Target, the RNA-binding protein KhpA from the Microgenomates group (possibly one domain of it): MKEFLEYIVKKLTDNPDKVVIEESTVDNQLILTLKIDKNDMGKVIGKEGKIISALRNLVKVAGMKEGKQIRVELLEA

Starting antibody Fv: VH: EVQLQQSGAELVKPGASVKISCKASGYTDDYHGINWVKQSRGKSLEWIGYIYLDDGDTNYNQRFKGKATLTVDKSSSTAYIQLNSLTSEDSAVYYCARDNWRKGRALDYWGQGTSVTVSS VL: DIVMTQTTSSLSASLGDRVTISCRASQDVDYLLNWYQQKPDGTVKLLLYYASRLDSGVPSRFSGSGSGTDYSLTISNLEPEDIATYYCQQSESTPLTFGGGTKLEIK

Predicted structure:
Amino acid sequence: MKEFLEYIVKKLTDNPDKVVIEESTVDNQLILTLKIDKNDMGKVIGKEGKIISALRNLVKVAGMKEGKQIRVELLEA
Amino acid sequence: EVQLQQSGAELVKPGASVKISCKASGYTDDYHGINWVKQSRGKSLEWIGYIYLDDGDTNYNQRFKGKATLTVDKSSSTAYIQLNSLTSEDSAVYYCARDNWRKGRALDYWGQGTSVTVSS
Amino acid sequence: DIVMTQTTSSLSASLGDRVTISCRASQDVDYLLNWYQQKPDGTVKLLLYYASRLDSGVPSRFSGSGSGTDYSLTISNLEPEDIATYYCQQSESTPLTFGGGTKLEIK
Repeated sequence: MKEFLEYIVKKLTDNPDKVVIEESTVDNQLILTLKIDKNDMGKVIGKEGKIISALRNLVKVAGMKEGKQIRVELLEA
Repeated sequence: EVQLQQSGAELVKPGASVKISCKASGYTDDYHGINWVKQSRGKSLEWIGYIYLDDGDTNYNQRFKGKATLTVDKSSSTAYIQLNSLTSEDSAVYYCARDNWRKGRALDYWGQGTSVTVSS
Repeated sequence: DIVMTQTTSSLSASLGDRVTISCRASQDVDYLLNWYQQKPDGTVKLLLYYASRLDSGVPSRFSGSGSGTDYSLTISNLEPEDIATYYCQQSESTPLTFGGGTKLEIK
């Protein structure tokens, strides 16, 4: 899932070399922390958050297939 | 640092209109909306809507369409809410607050609030 | 609209106590749940976002947990400055909606 999310986000950004996804666990939930160049934030968030919401939903559905709760968090690289 | 400074308290008569300002300073990036929130005395917080300072794009809670109008003055980094046809139901404290999409759209900075009192 | 319910409207506790404030959403808000502190003078401050992430400068005695429709805020080792009303709020969908608030008083 991490590699798939990384692939999509790099396609959306002008600075794909600065895209980093880190994994961590909080309260038995997997957290994918998406670090992006500050100038690419708007491209990943999208108007009214529609892009980041779609990414979160995609990751949520994939996690449900594996019996996992997965969260996507967004940080500046 | 981000600061949201609101205009002062208003005492108005029924049927009038009022316009509240929210001046933003310290904005270091521009992917944030200015949200407006109503709190009636002894009651919870109600979201009114948001406006973006850079392009004036808006989204309204359906319950406030026709009551509230959100505008922006880009040159002064100031957002406004205008409340029309005031009744006693509009007496409340009105807050502006910045959303932050890095924090799941949490409202991470709030203005001090503006009290509006509608008296007959 | 997603209805947020805080069933406890006021809570009284002693200094040093641990308190837990509950919040229930009418539908799944998928960890997009925030907590705010409103002081008696009306000032409002973000405490937690993503259900459990502390905002910058918030003391570690505040913590959050929950998922789906059920969330909670825990304050350990209560201090005098914790006298406030606490609101949960969902940001999964518009309109953004708040719980009714829980007023915390310290004896």

Numbering runs sequentially along each chain. Binder residues carry a VH or VL prefix, and the rest belong to the target. The structures and binding effects described here were all computed, and none was measured in a lab.

At the start, the VH loops covered helical residues M41, G42, I45 and I52, plus a loop containing K47, E48 and G49. The VL loops met R56 and K60 on a helix and R71 and E73 on a strand. Each step altered the parent, meaning the best design so far, and only improvements were carried forward.

## Step 1: VL 31

VL Y31->F left the binder, by prediction, about as potent as the parent. This CDR-L1 tyrosine had rested against R71 and hydrogen-bonded to the V72 backbone. Phenylalanine lost that bond but touched both R71 and Q29, while VL Y50 gained hydrogen bonds nearby. The hydroxyl seemed dispensable.

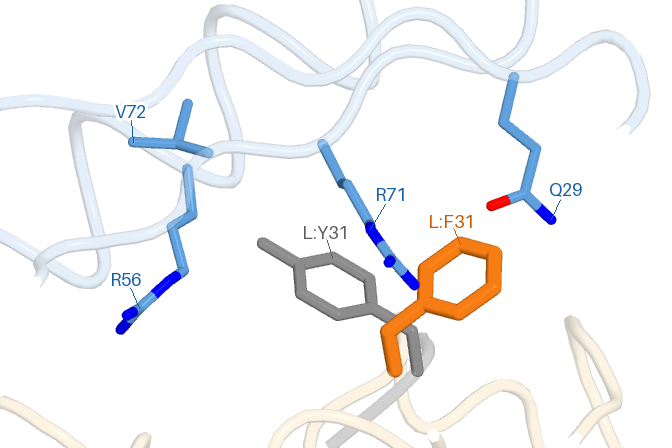
VL Y31->F near Q29, R56, R71 and V72, with the old side chain gray, the new one orange and target residues blue. Here and below, any dashes link polar atoms that lie close in one sampled model; the discussion ignores those that don't recur across predictions.

## Step 2: VH 101 and VL 50

Upon VH W101->D/VL Y50->K, the modelled complex formed far less readily. The CDR-H3 tryptophan had covered I45, E48, G49 and I52, and the CDR-L2 tyrosine had lain against E73. No reliable binding geometry emerged. Charges were probably poor replacements for broad rings, though either substitution could have been responsible.

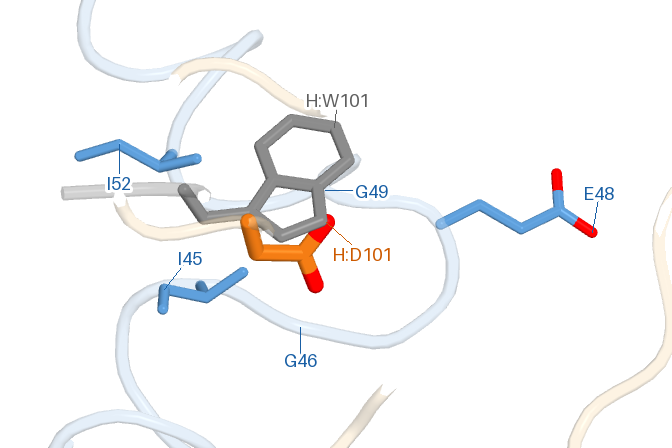
VH W101->D with I45, G46, E48, G49 and I52.

## Step 3: VH 50 and VL 28

The VH Y50->M/VL D28->S variant roughly kept the parent's predicted affinity. VH Y50 had only grazed E48, and VL D28 had formed a salt bridge with K60. Neither replacement held a lasting contact, but gains elsewhere, including a hydrogen bond from VH Y52 to the E48 backbone, may have compensated.

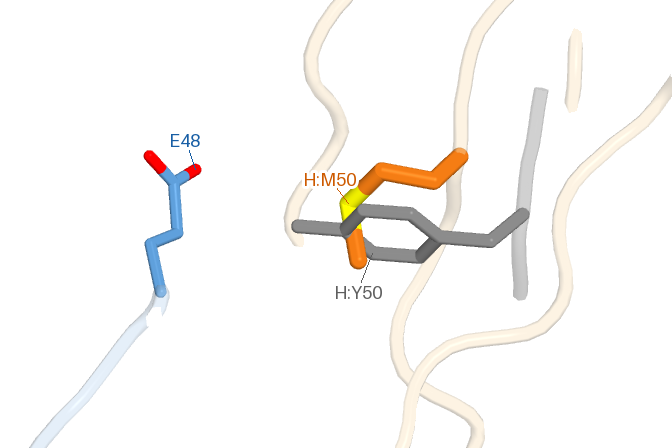
VH Y50->M beside E48.

## Step 4: VH 31 and VL 53

VH Y31->I/VL R53->K made the binder far less potent in the prediction. The CDR-H1 tyrosine had lain over G42 and I45 and hydrogen-bonded to the G46 backbone, while the CDR-L2 arginine had paired with E73. The variant could not be placed reliably, so retaining hydrophobic character and positive charge was apparently not enough.

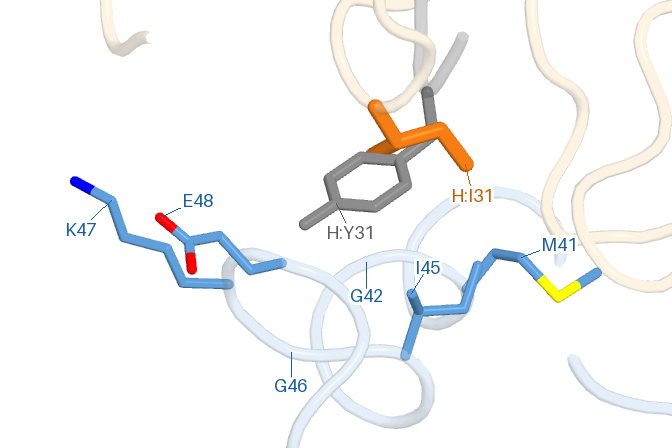
VH Y31->I with M41, G42, I45, G46, K47 and E48.

## Step 5: VH 102 and VL 31

With VH R102->E/VL Y31->R, the complex was predicted to form more readily, and this became the parent. VH E102 still touched M41, although it sat near the like-charged E76. VL R31 left R71 and V72 for V26, and VL D28 and VL D30 gained salt bridges to R71. That rearrangement may have helped, but this step could not separate the two substitutions.

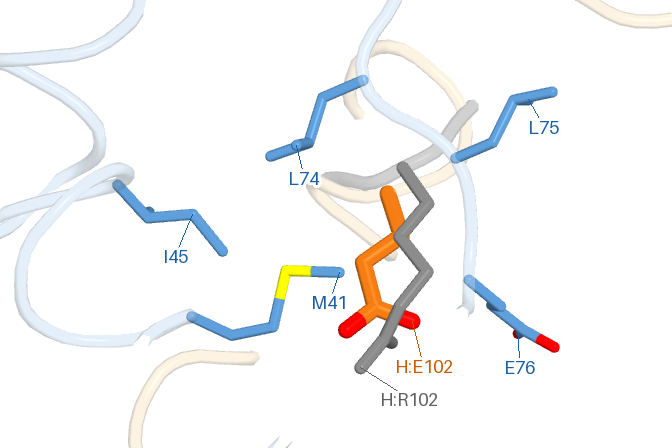
VH R102->E with M41, I45, L74, L75 and E76.

## Step 6: VL 53

The VL R53->V variant lost predicted affinity. In the parent, arginine hydrogen-bonded to T33, formed a salt bridge with E73 and leaned on L75. Valine kept none of these, presumably lacking both the reach and the charge.

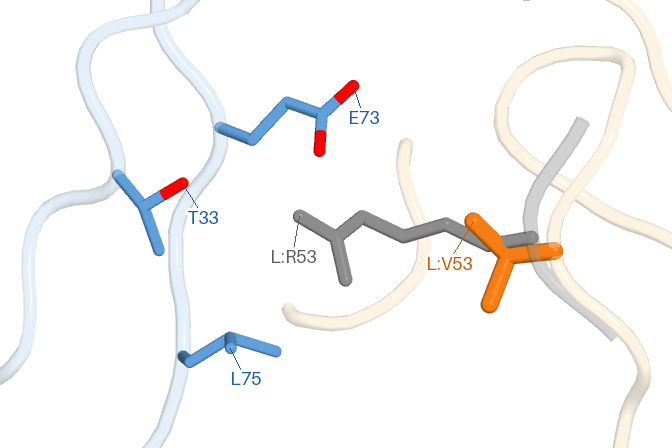
VL R53->V with T33, E73 and L75.

## Step 7: VH 101 and 104

VH W101->N/VH G104->Y sharply reduced predicted potency, leaving no dependable model of the complex. Asparagine offered much less surface than tryptophan for covering I45 and I52. VH G104 had no regular target contact, but a bulky ring there might also have disturbed CDR-H3.

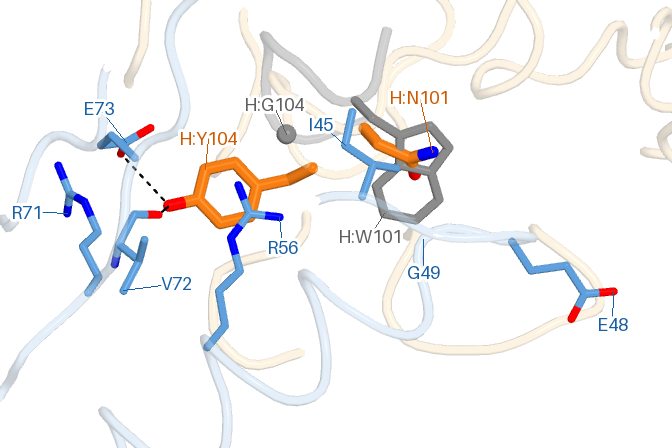
VH W101->N/VH G104->Y with I45, E48, G49, R56, R71, V72 and E73.

## Step 8: VL 50

Upon VL Y50->A, the computed complex formed much less readily. Tyrosine had lain across E73 and L75 and hydrogen-bonded to the L74 backbone, whereas the alanine variant found no convincing placement. This lone substitution suggested that the tyrosine anchored VL to the end of the strand.

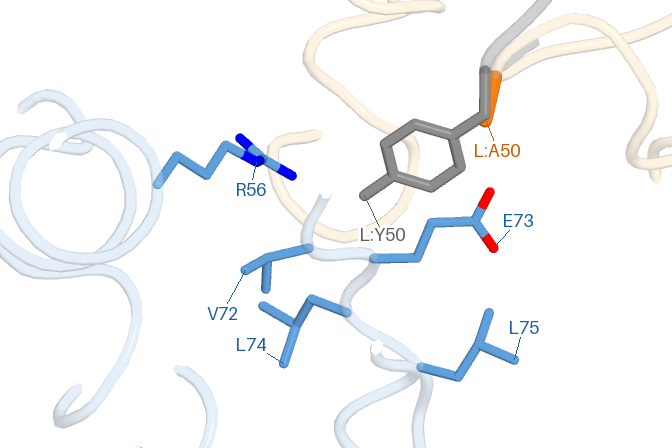
VL Y50->A with R56, V72, E73, L74 and L75.

## Step 9: VL 53

The VL R53->L variant suffered a large loss of predicted affinity, and its position on the target was uncertain. Leucine might have suited L75, but could not reproduce arginine's polar bonds to T33 and E73. The contacts did not explain why it fared worse than valine.

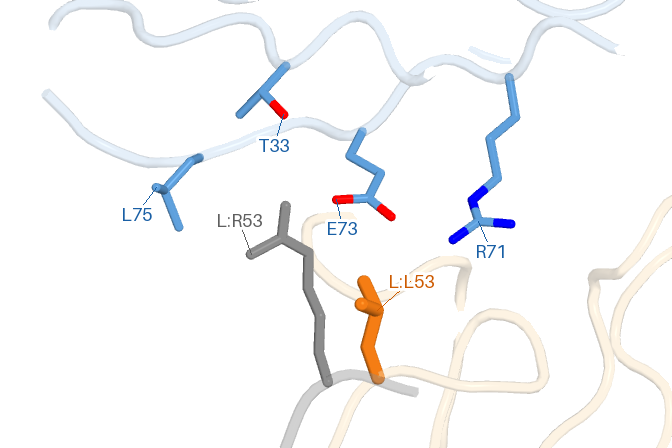
VL R53->L with T33, R71, E73 and L75.

## Step 10: VH 32

VH H32->D raised predicted potency and was carried forward. Neither residue at this CDR-H1 position steadily touched the target. However, K38 gained salt bridges from VH D29 and VH E102 and a hydrogen bond from VH Y31. The effect was probably indirect, through loop shape or added negative charge.

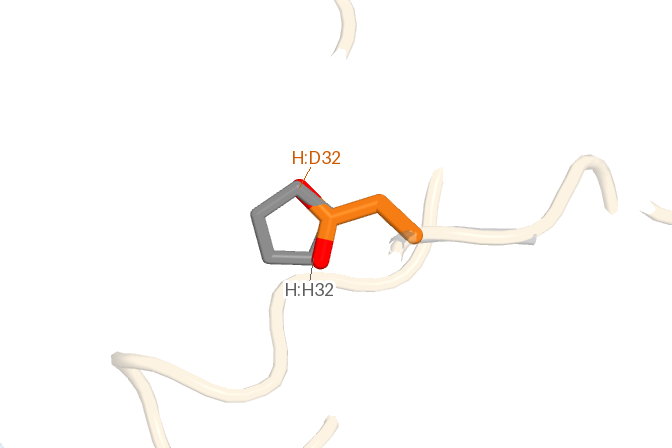
VH H32->D, with no target residue near enough to draw.

## Step 11: VH 27 and VL 53

After VH Y27->G/VL R53->Y, the modelled complex formed far less readily. Glycine gave up the ring's contact with K38 and may have loosened CDR-H1, since VH Y31 also lost its bond to K38. VL Y53 still touched L75, but offered E73 a hydrogen bond in place of a salt bridge. Either change could have been costly.

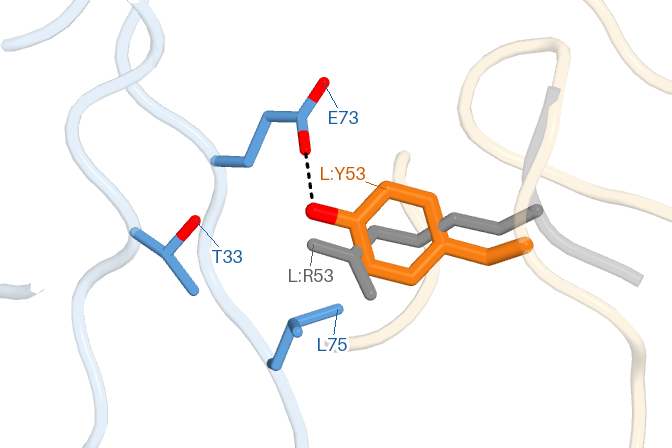
VL R53->Y with T33, E73 and L75.

## Step 12: VH 50

The VH Y50->L variant was expected to keep about the parent's affinity. The faint CDR-H2 contact with E48 disappeared, as did a hydrogen bond between VL Y50 and R56. Neither appeared to contribute much in this parent.

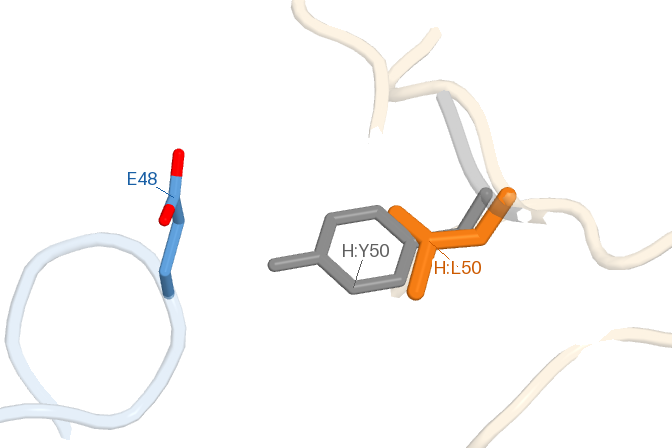
VH Y50->L beside E48.

## Step 13: VL 93

VL S93->D left predicted potency essentially unchanged. Neither serine nor aspartate engaged the target from this CDR-L3 position, so the new charge had no evident partner.

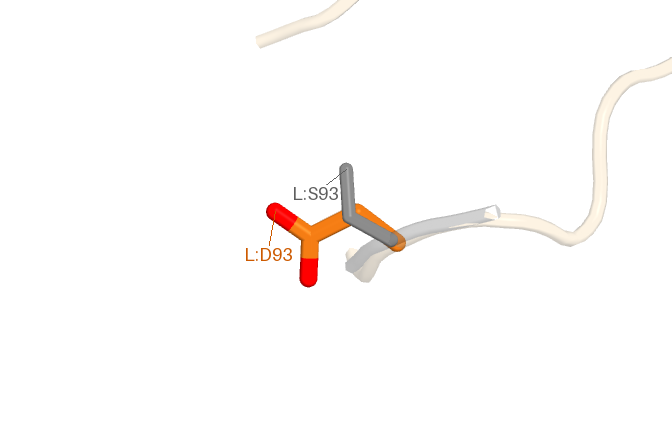
VL S93->D, with no target residue within drawing range.

## Step 14: VH 33

Upon VH G33->S, the complex formed more readily in the prediction, giving a new parent. Neither residue made steady contact with the target, and VL D30 lost its packing against R71. Serine may have stiffened CDR-H1, but the contacts did not account for the gain.

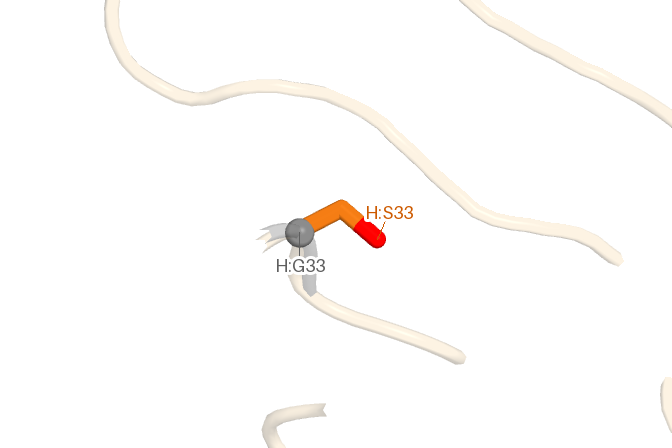
VH G33->S, with no target residue close by to show.

## Step 15: VL 31

The VL R31->D variant lost much of its predicted affinity and had no trustworthy bound arrangement. Arginine had stretched to V26 and Q29. Aspartate was shorter and brought negative charge toward D27 and E73, which could explain why it fared badly where aromatic rings and arginine had been accepted.

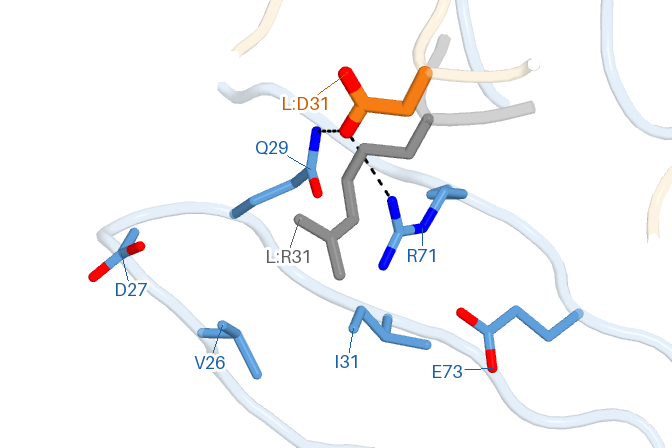
VL R31->D with V26, D27, Q29, I31, R71 and E73.

## Step 16: VH 31

VH Y31->M made the binder far less potent by computation. Methionine kept G42 and I45 but lost the M41 contact and the hydrogen bond to K38, and VH Y52 came off E48. A flexible side chain apparently could not replace tyrosine's flat ring and polar tip on this helix.

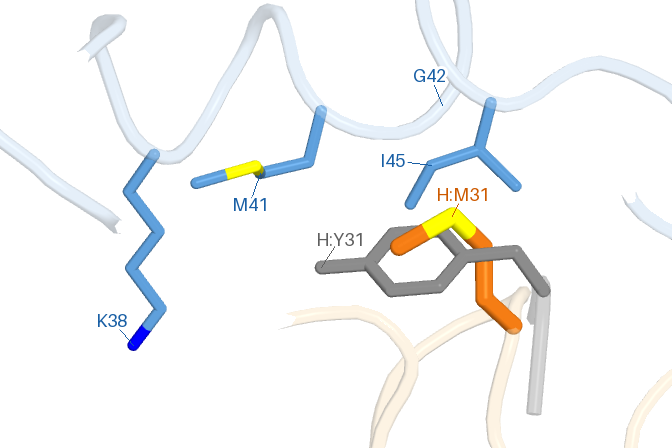
VH Y31->M with K38, M41, G42 and I45.

## Step 17: VH 102

With VH E102->R, the modelled complex formed more readily, and the restored arginine was kept. Glutamate had paired with K38 but sat beside the acidic E76. Arginine formed a salt bridge with E76, kept M41 and added L74 and L75, apparently outweighing the loss of the K38 bonds from VH D29, VH Y31 and VH E102. In hindsight, VL Y31->R was the likelier source of the gain in step 5.

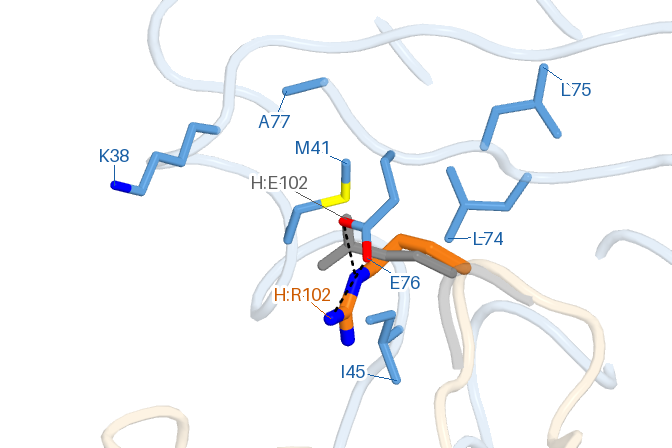
VH E102->R with K38, M41, I45, L74, L75, E76 and A77.

## Step 18: VH 31 and 102

The VH Y31->F/VH R102->K variant showed a large drop in predicted affinity. Phenylalanine retained M41, G42 and I45. Lysine kept M41 and the E76 salt bridge but lost L74 and L75, while hydrogen bonds from VH Y50 to E48 and VH N100 to E76 disappeared. The contacts pointed toward the lysine, though the missing hydroxyl could not be excluded.

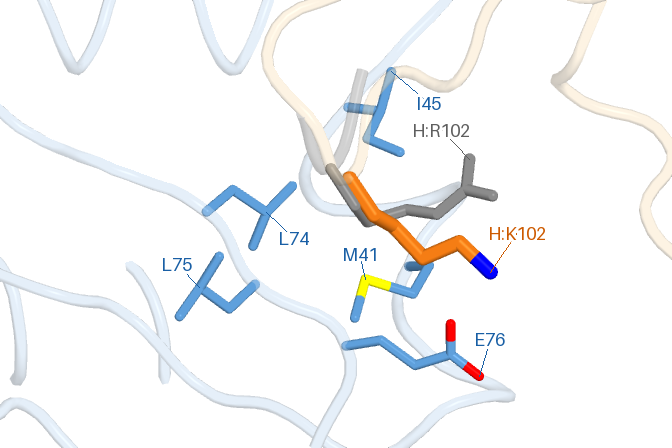
VH R102->K with M41, I45, L74, L75 and E76.

## What the target wants

The best design came from step 17: VH: EVQLQQSGAELVKPGASVKISCKASGYTDDYDSINWVKQSRGKSLEWIGYIYLDDGDTNYNQRFKGKATLTVDKSSSTAYIQLNSLTSEDSAVYYCARDNWRKGRALDYWGQGTSVTVSS VL: DIVMTQTTSSLSASLGDRVTISCRASQDVDRLLNWYQQKPDGTVKLLLYYASRLDSGVPSRFSGSGSGTDYSLTISNLEPEDIATYYCQQSESTPLTFGGGTKLEIK

It differed from the start by VH H32->D/VH G33->S/VL Y31->R and was predicted to bind far better, with a confidently modelled interface.

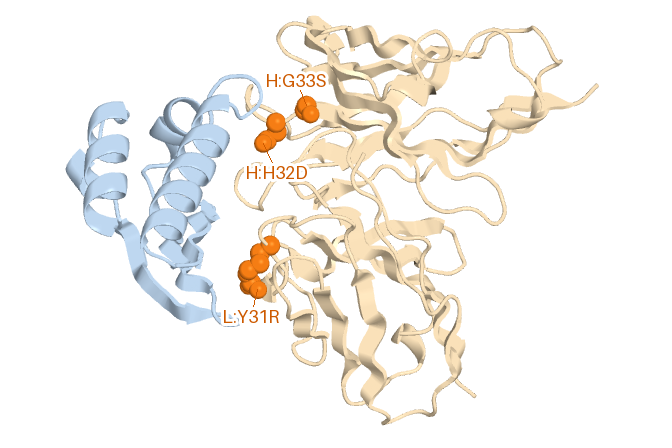
The whole final complex, with the target pale blue, the binder pale orange and side chains that differ from the start as orange spheres.

The predictions favored large aromatics at VH Y31 over M41, G42 and I45, at VL Y50 along E73 to L75, and at VH W101 over I45 and I52, although the tryptophan was only ever changed alongside another residue. They also favored arginines that combined packing with a salt bridge: VL R31 at V26, Q29 and D27, VL R53 at L75 and E73, and VH R102 at L74, L75 and E76.

Acidic residues met the target's basic ones, with VH D55 and VH D57 at K47, VL D28 at R71, and VL D30 at K60 and R71. Away from direct contact, aspartate at VH 32 and serine at VH 33 were preferred, while VH 50 and VL 93 tolerated the changes tried.

The predictions argued against removing the anchoring rings, placing aliphatic residues at VL 53 or acids at VL 31 and VH 102, and assuming that lysine could stand in for arginine.